# Fitting an antibody Fv to a DUF3572 family protein

The starting design was an antibody Fv that sat against a largely helical surface of its target, a DUF3572 family protein from Pseudomonadota.

Target sequence: MALLALSWLLGDGERAERLLSLTGMTVDDLRAGASSPRILAEFIRYLEGHEADLIAAADAIGASPAALVNARIQLERQT

Starting design: VH: QVQLVESGPEMRKPGESLKISCKTSGYTSPFRRIAWVRQLPGKGLQWMGIIFLFFNLARYHPSVQGHVTMSTDSSLTTAYLQWSSLKASDTGIYYCARVRQRGATSYFLDSWGQGTLVTVSS VL: DIQLTQSPDSLAVSLGERATINCKSSQSLLSPEKLRKRLAWYQHKSGQPPKLLFFWASIRASGVSDRFSGSGSGTDFTLTIDNLQAEDVALYYCQHQTLISGNFGQGTKLEIK

In silico complex, binder last:
């Protein structure tokens, strides 16, 4: 779920550039981050701070916004 | 300009394996999203699924889940569609297409490969 | 799970006349923000890959003739081809798509009468 939401975010050029600029992450950092519960949780928190994107990401992947928030909570318990 | 170049026609017998390819070029971003769509004889277009090349992450239509595998190469620029055991009913034309987005919630297939004919017969 | 039903399954129309193809969805195709109708149309000619004609039901894709128009809302959508030309002989599909899922109508075969 979290990785699909991140894939939605990165698939739009403007959103991807904004995310990378705001976080300072390289493309290699993103690839490594895909296996990190902490980093995946941070991406969902980023979406939570922008409600329109949270709703759009959930819709894109066939989930509810609440399910994405729950996925973030579970990821944070793994750290 | 985005271009999708598919591998050539394939002939196989039932039970054989096959891997076909869709090479992508002309992207300005490393985050490439490729759909697979097929047309079986006498049928319309059928969505098979999508692969996010950057994460080698695929989501399948239920009708092909467990029957096909979508993957990418080490450079994350080629999409693959693979069968471990072909059926005669897999005979058809297989297209790859770029998933384009407009706005936050609308998606379309605006650039297509030429199609790969797969023929599976005894 | 959204189903799309096209009508007719096939039609034959004389050169220069108007062809009309309908697509009906099992559910509303409005986006979550209720501003966009998430329906696309494709043309599929023999020996060629499919070609995008419209998105958002009525917005023409680049390189599509103004003889083509898309309309509709809610669950009922129409593709219209005015002044039919021989080059318009094709299969036509409507589609509803999310990021991870796409559903096509069954297709409509358009022929010259």
């Amino acid at each position: 779920m979290a990785l699909l939401a991140l894939s939605w975010l990165l698939g739009d050029g403007e959103r991807a550039e904004r995310l990378l600029s705001l976080t300072g992450m390289t493309v290699d950092d993103l690839r490594a981050g895909a296996s990190s519960p902490r980093i995946l949780a941070e991406f969902i928190r980023y979406l939570e701070g922008h409600e329109a994107d949270l709703i759009a990401a959930a819709d894109a992947i066939g989930a509810s916004p609440a399910a994405l928030v729950n996925a973030r909570i579970q990821l944070e318990r793994q750290t | 300009q985005v271009q999708l170049v598919e591998s050539g026609p394939e002939m196989r017998k039932p039970g054989e394996s096959l891997k076909i390819s869709c090479k992508t070029s002309g992207y300005t971003s490393p985050f490439r999203r490729i759909a697979w769509v097929r047309q079986l004889p006498g049928k319309g277009l059928q969505w098979m699924g999508i692969i996010f090349l950057f994460f080698n992450l695929a989501r399948y239509h239920p009708s092909v889940q467990g029957h096909v595998t979508m993957s990418t190469d080490s450079s994350l620029t080629t999409a693959y569609l693979q069968w471990s055991s072909l059926k005669a009913s897999d005979t058809g034309i297989y297209y790859c297409a770029r998933v384009r987005q407009r706005g936050a919630t609308s998606y379309f297939l605006d650039s297509w490969g030429q199609g790969t004919l797969v023929t599976v017969s005894s | 799970d959204i189903q799309l039903t096209q009508s007719p399954d096939s039609l034959a129309v004389s050169l220069g006349e108007r062809a009309t193809i309908n697509c009906k969805s099992s559910q509303s195709l409005l986006s979550p923000e209720k501003l966009r109708k998430r329906l696309a149309w494709y043309q599929h000619k023999s020996g060629q890959p499919p070609k995008l004609l419209f998105f958002w039901a009525s917005i023409r894709a680049s390189g599509v003739s103004d003889r083509f128009s898309g309309s509709g809302s809610g669950t009922d959508f129409t593709l219209t081809i005015d002044n039919l030309q021989a080059e318009d002989v094709a299969l036509y599909y409507c589609q509803h798509q999310t990021l991870i899922s796409g559903n096509f109508g069954q297709g409509t075969k358009l022929e010259i009468k």

Binder residues are marked VH or VL and numbered sequentially along each chain, not by an antibody scheme. All structures and changes in binding described here came from computation, not experiment.

CDR-H1 and CDR-H2 covered a mostly nonpolar patch that included target L3, L4, L6, L10, V27 and L30. CDR-H3 and CDR-L3 met around target W8 and A60, while VL R38 formed a salt bridge with target D59. Each mutant was compared with the parent, meaning the best design up to that point.

## CDR-H2 and the margins of the site

The first swap, VH F55→W, enlarged a ring that lay against target L3, L6, S7, L10 and A34. Predicted affinity fell. The tryptophan kept the nonpolar contacts and hydrogen-bonded to S7, so the likely trouble was a bulkier ring fitting less comfortably, a cost the new bond did not repay.

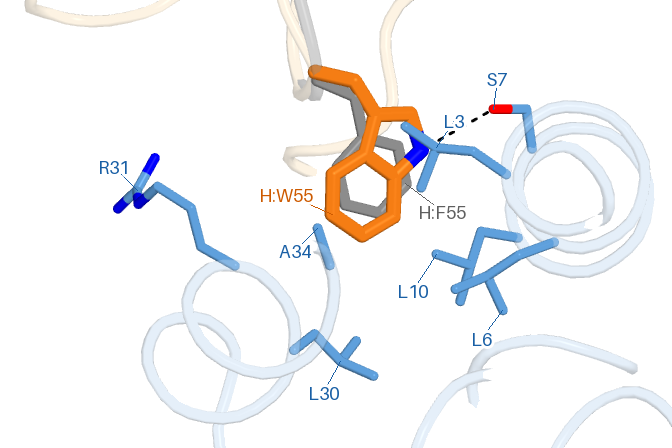
VH F55→W, with the old side chain gray, the new one orange and target residues blue, including L3, L6, S7, L10 and A34. These views use one predicted model apiece and draw its polar contacts as dashes; a bond that most other predictions lack is treated as absent in the text.

VL I59→T altered a CDR-L2 residue with no consistent contact to the target. The swap was predicted to be helpful, and this mutant became the parent. Threonine made no steady contact either, so the interface offered no explanation for the gain.

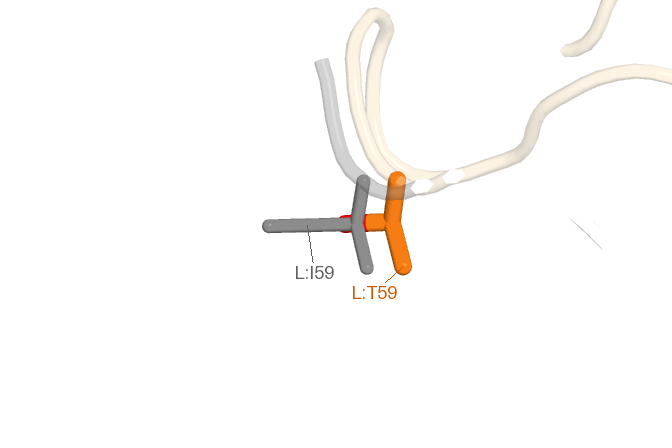
VL I59→T, with no target residue near enough to be drawn.

In CDR-H3, VH T105→S removed a methyl group from a residue resting on target A56. Predicted binding was essentially unchanged, and the parent stayed. Serine only grazed target D59, and a backbone hydrogen bond from VH A104 to target W8 disappeared, suggesting that neither this bond nor the A56 contact mattered much.

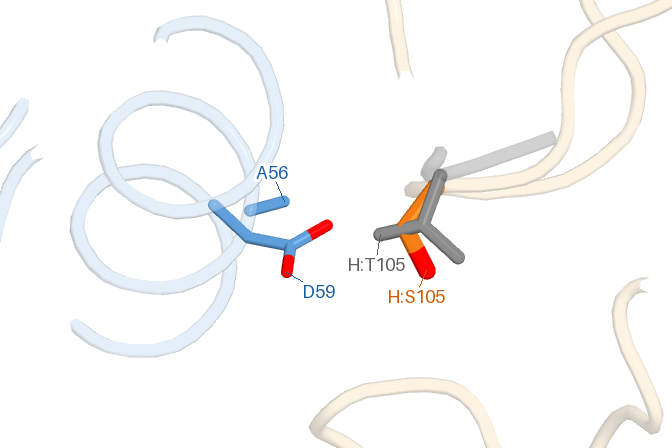
VH T105→S beside target A56 and D59.

## The phenylalanines of CDR-H1 and CDR-H2

VH F31→P replaced a ring that bridged target L10, A16 and L30. This was predicted to be severely damaging. Proline reached only L10, and although neighboring residues picked up contacts, the backbone hydrogen bond between VL L99 and target A60 was lost. The short side chain probably left a hydrophobic hollow unfilled.

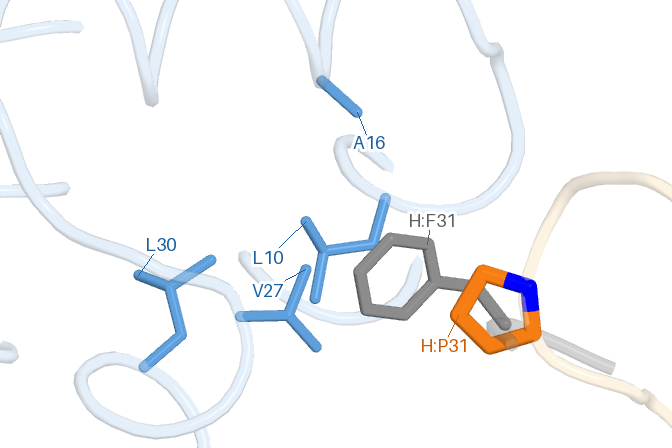
VH F31→P among target L10, A16, V27 and L30.

VH F55→L tried a smaller side chain against target L3, L6, S7, L10 and A34. The change was predicted to destabilize the complex. Leucine held only L6 and S7, while VH F52 and F54 took up contact with L10. With tryptophan also disfavored, the site seemed to suit the size and flat shape of phenylalanine.

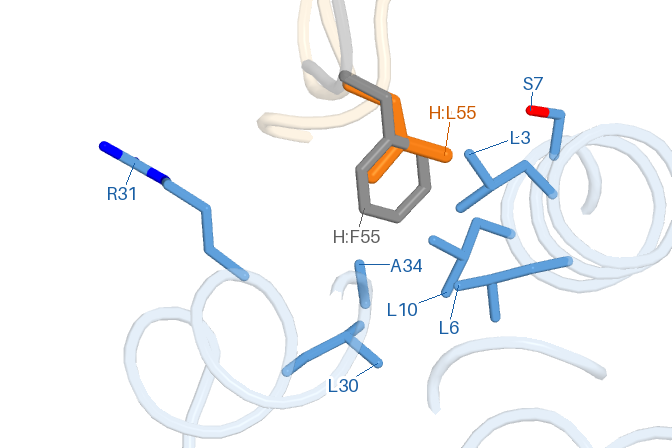
VH F55→L near target L3, L6, S7, L10 and A34.

VH F31→W put a larger ring where phenylalanine had touched target L10, A16 and L30. Predicted binding was reduced. Tryptophan kept those partners and added V27, but VH F54 lost its hold on target L30. The extra bulk may have crowded the neighboring ring, so a wider reach need not mean a better fit.

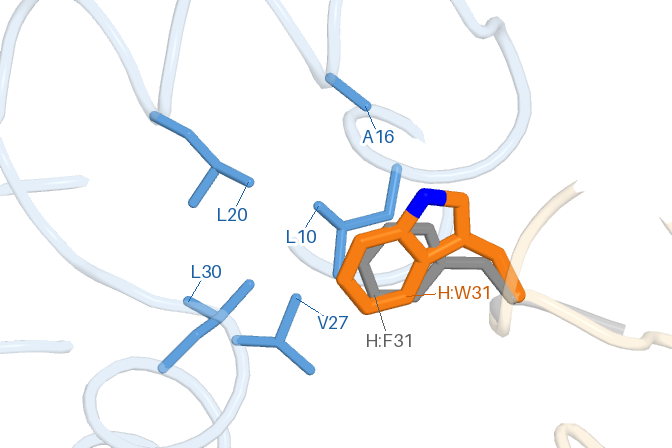
VH F31→W among target L10, A16, L20, V27 and L30.

## CDR-L3 and the nonpolar patch under VH

VL I100→L moved the branch point of a side chain that leaned on target I61. Predicted affinity rose, and the mutant took over as parent, carrying VL I59→T with it. Leucine touched target L4 as well as I61, plausibly sealing the space between them. The gain came despite loss of the backbone hydrogen bond from VL L99 to target A60.

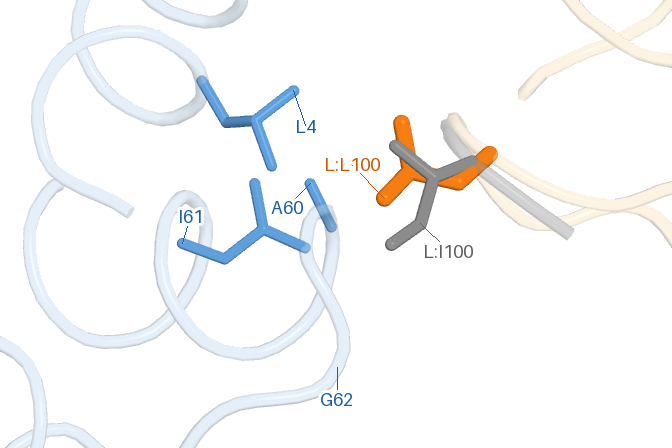
VL I100→L with target L4, A60, I61 and G62.

VH F54→R introduced a charge where the ring had packed against target V27, L30 and R31. It was predicted to be very harmful. The mutant could not be placed reliably on the target, so its contacts were unknown. A positive charge beside nonpolar side chains and the target's own arginine was a likely cause.

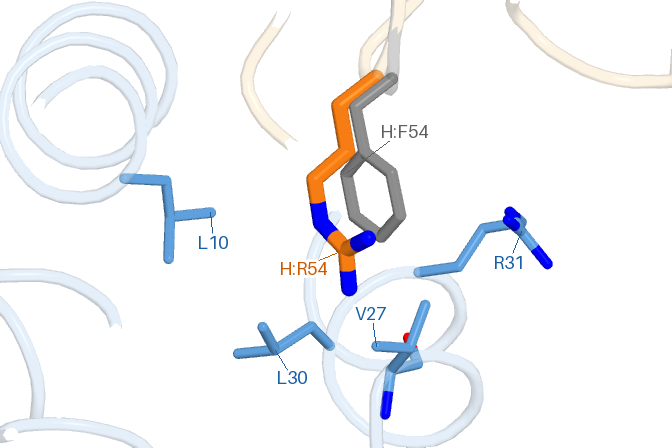
VH F54→R, with the mutant overlaid on the parent's pose, near target L10, V27, L30 and R31.

VH F31→W was tried again on the updated parent, where phenylalanine still contacted target L10, A16 and L30. Once more, predicted affinity fell. Tryptophan again gained V27 while VH F54 lost target L30, consistent with local crowding that the VL swap did not relieve.

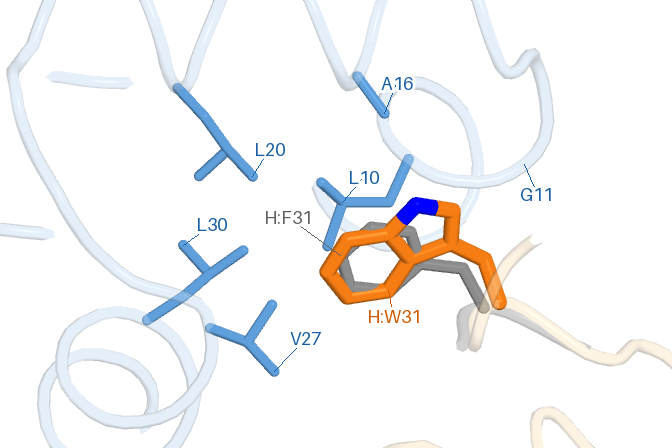
VH F31→W in the updated parent, near target L10, G11, A16, V27 and L30.

VH F31→I offered a branched aliphatic side chain to the same target L10, A16 and L30. Predicted binding was sharply reduced. Like proline, isoleucine touched only L10, and a new contact from VH F54 to that residue did not compensate. Hydrophobicity alone was apparently insufficient: the position needed the reach of an aromatic ring, with too little costing more than too much.

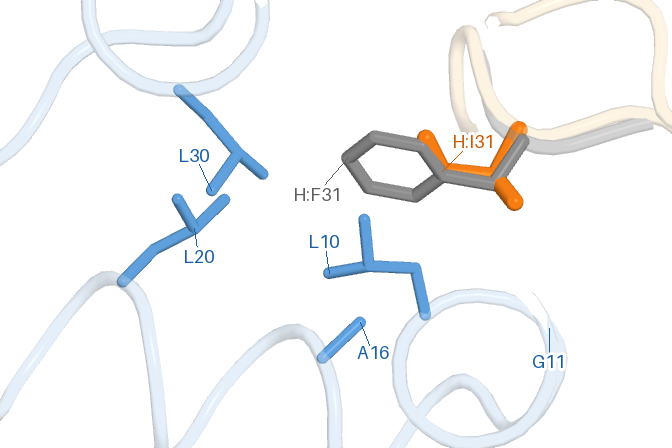
VH F31→I among target L10, G11, A16, L20 and L30.

VH F52→Y added a hydroxyl to a ring that, in this parent, lay on target S7. The swap was predicted to be harmful. Tyrosine stayed on S7, and VH R33 and R59 gained hydrogen bonds to the backbone of target G11 and I61, respectively. However, VH Y107 and VL L99 stopped packing against target W8, and VL L99 also left target A60. Accommodating the hydroxyl may have traded useful packing for less valuable polar bonds.

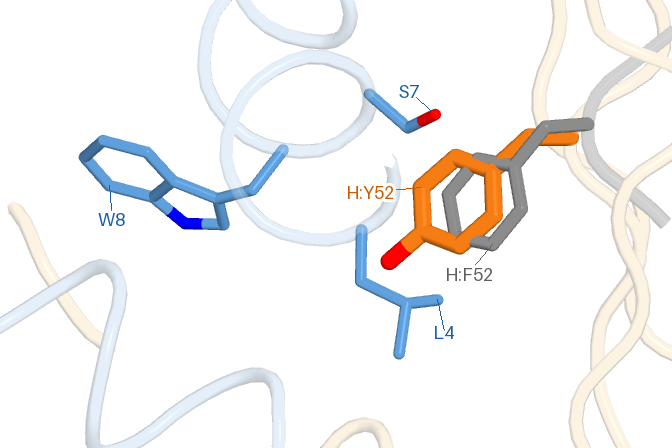
VH F52→Y beside target L4, S7 and W8.

VH L57→P changed a residue that covered target L3 and L4. It was predicted to destabilize the complex greatly. Proline retained only L4, and VL L100 lost its own contact with that residue, though other contacts formed nearby. Uncovering target L3 probably contributed, and proline's rigid backbone may also have strained CDR-H2.

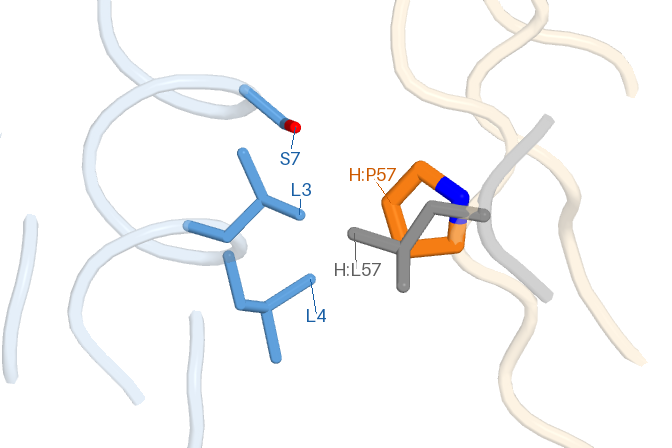
VH L57→P near target L3, L4 and S7.

## Around target W8, G11 and D59

VL L99→F placed a ring where leucine had touched target W8 and A60. This was predicted to be tolerated but no advance, so it was not kept. Phenylalanine added target S7 and I61, while VL L100 lost I61. The ring seemed partly to take over its neighbor's contact.

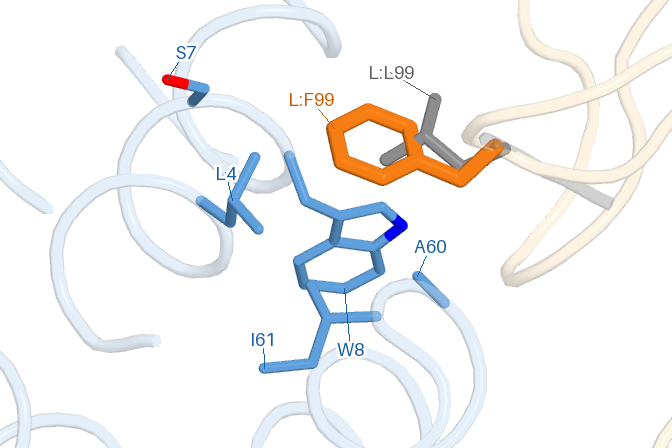
VL L99→F with target L4, S7, W8, A60 and I61.

VH R33→E reversed the charge of a residue lying against target G11. The swap was predicted to be harmless, without displacing the parent. Glutamate just brushed target S7 and G11, while VH Q101 moved onto G11, and both VH Q101 and the backbone of VH G103 hydrogen-bonded to target R15. These contacts may have offset whatever arginine had supplied.

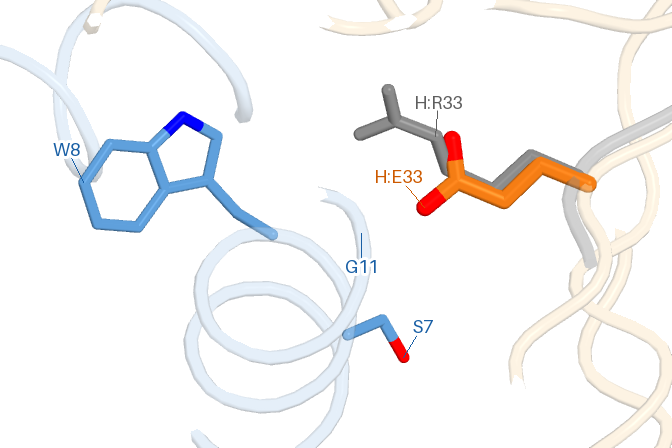
VH R33→E near target S7, W8 and G11.

VH Y107→L replaced a tyrosine that both hydrogen-bonded to target W8 and packed against it. Predicted affinity fell steeply. Leucine found no lasting partner, and VH T105 lost target A56. VH Q101 formed a hydrogen bond to the W8 backbone, evidently a poor substitute. Because the ring and hydroxyl were removed together, their contributions could not be separated.

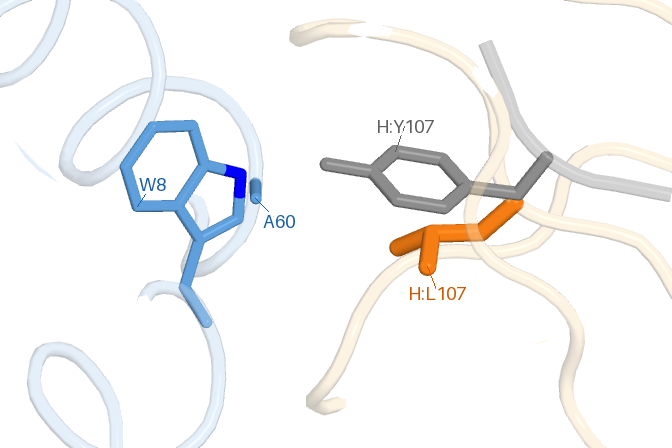
VH Y107→L beside target W8 and A60.

VL T98→M lengthened a CDR-L3 residue that had made no stable contact with the target. It was predicted to be advantageous, and the swap was kept. Methionine only skimmed target D59, but VH F52 regained contact with target L4. The benefit may have come from indirect settling of the loops, since so light a touch hardly explained it.

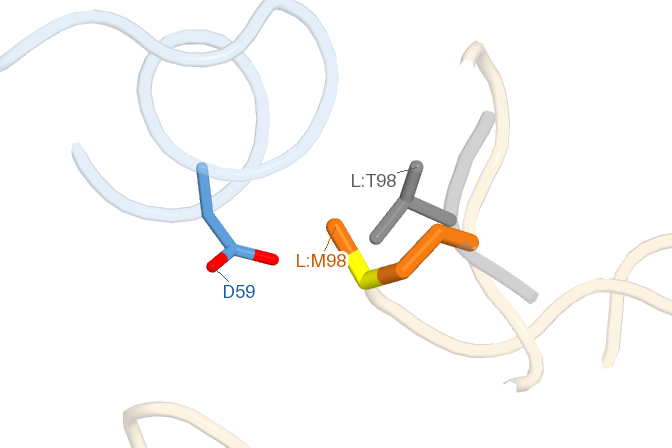
VL T98→M near target D59.

## The assembled interface

The best design combined VL I59→T, T98→M and I100→L with an unchanged VH. Its predicted binding was greatly improved over the start, and its interface was modelled with confidence.

Final design: VH: QVQLVESGPEMRKPGESLKISCKTSGYTSPFRRIAWVRQLPGKGLQWMGIIFLFFNLARYHPSVQGHVTMSTDSSLTTAYLQWSSLKASDTGIYYCARVRQRGATSYFLDSWGQGTLVTVSS VL: DIQLTQSPDSLAVSLGERATINCKSSQSLLSPEKLRKRLAWYQHKSGQPPKLLFFWASTRASGVSDRFSGSGSGTDFTLTIDNLQAEDVALYYCQHQMLLSGNFGQGTKLEIK

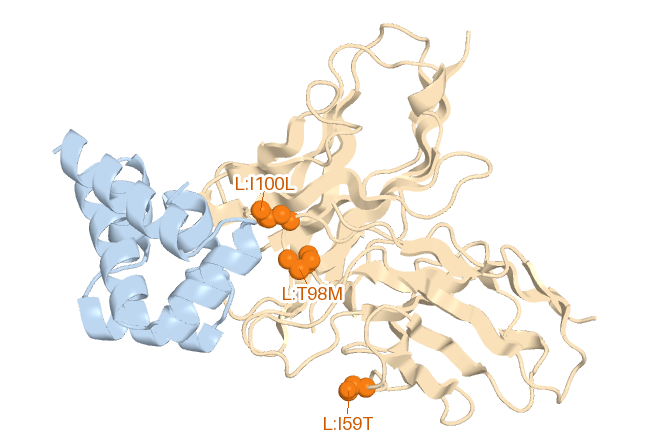
The whole final complex, with the target pale blue, the binder pale orange and side chains that differ from the start as orange spheres.

## What this target wants from a binder

The predictions favored a closely fitted aromatic core: phenylalanine at VH 31 against target L10, A16 and L30, at VH 54 against V27, L30 and R31, and at VH 55 against L3, L6, L10 and A34. They also favored phenylalanine at VH 52 near target L4 and S7, leucine at VH 57 over target L3 and L4, and tyrosine at VH 107 to pack and hydrogen-bond with target W8.

On VL, leucine was preferred at position 100, spanning target L4 and I61, and position 99 accepted leucine or phenylalanine. Threonine at VL 59 and methionine at VL 98 were favored for less clear reasons. VH 33 and 105 tolerated the swaps tried, while the salt bridge from VL R38 to target D59 persisted but was never tested.

The changes to avoid, by these predictions, were shrinking or enlarging the rings at VH 31 and 55, adding a hydroxyl at VH 52, placing a positive charge at VH 54, putting proline at VH 57, and giving up the tyrosine at VH 107. Extra contacts or hydrogen bonds were a poor bargain when they disturbed the packing next door.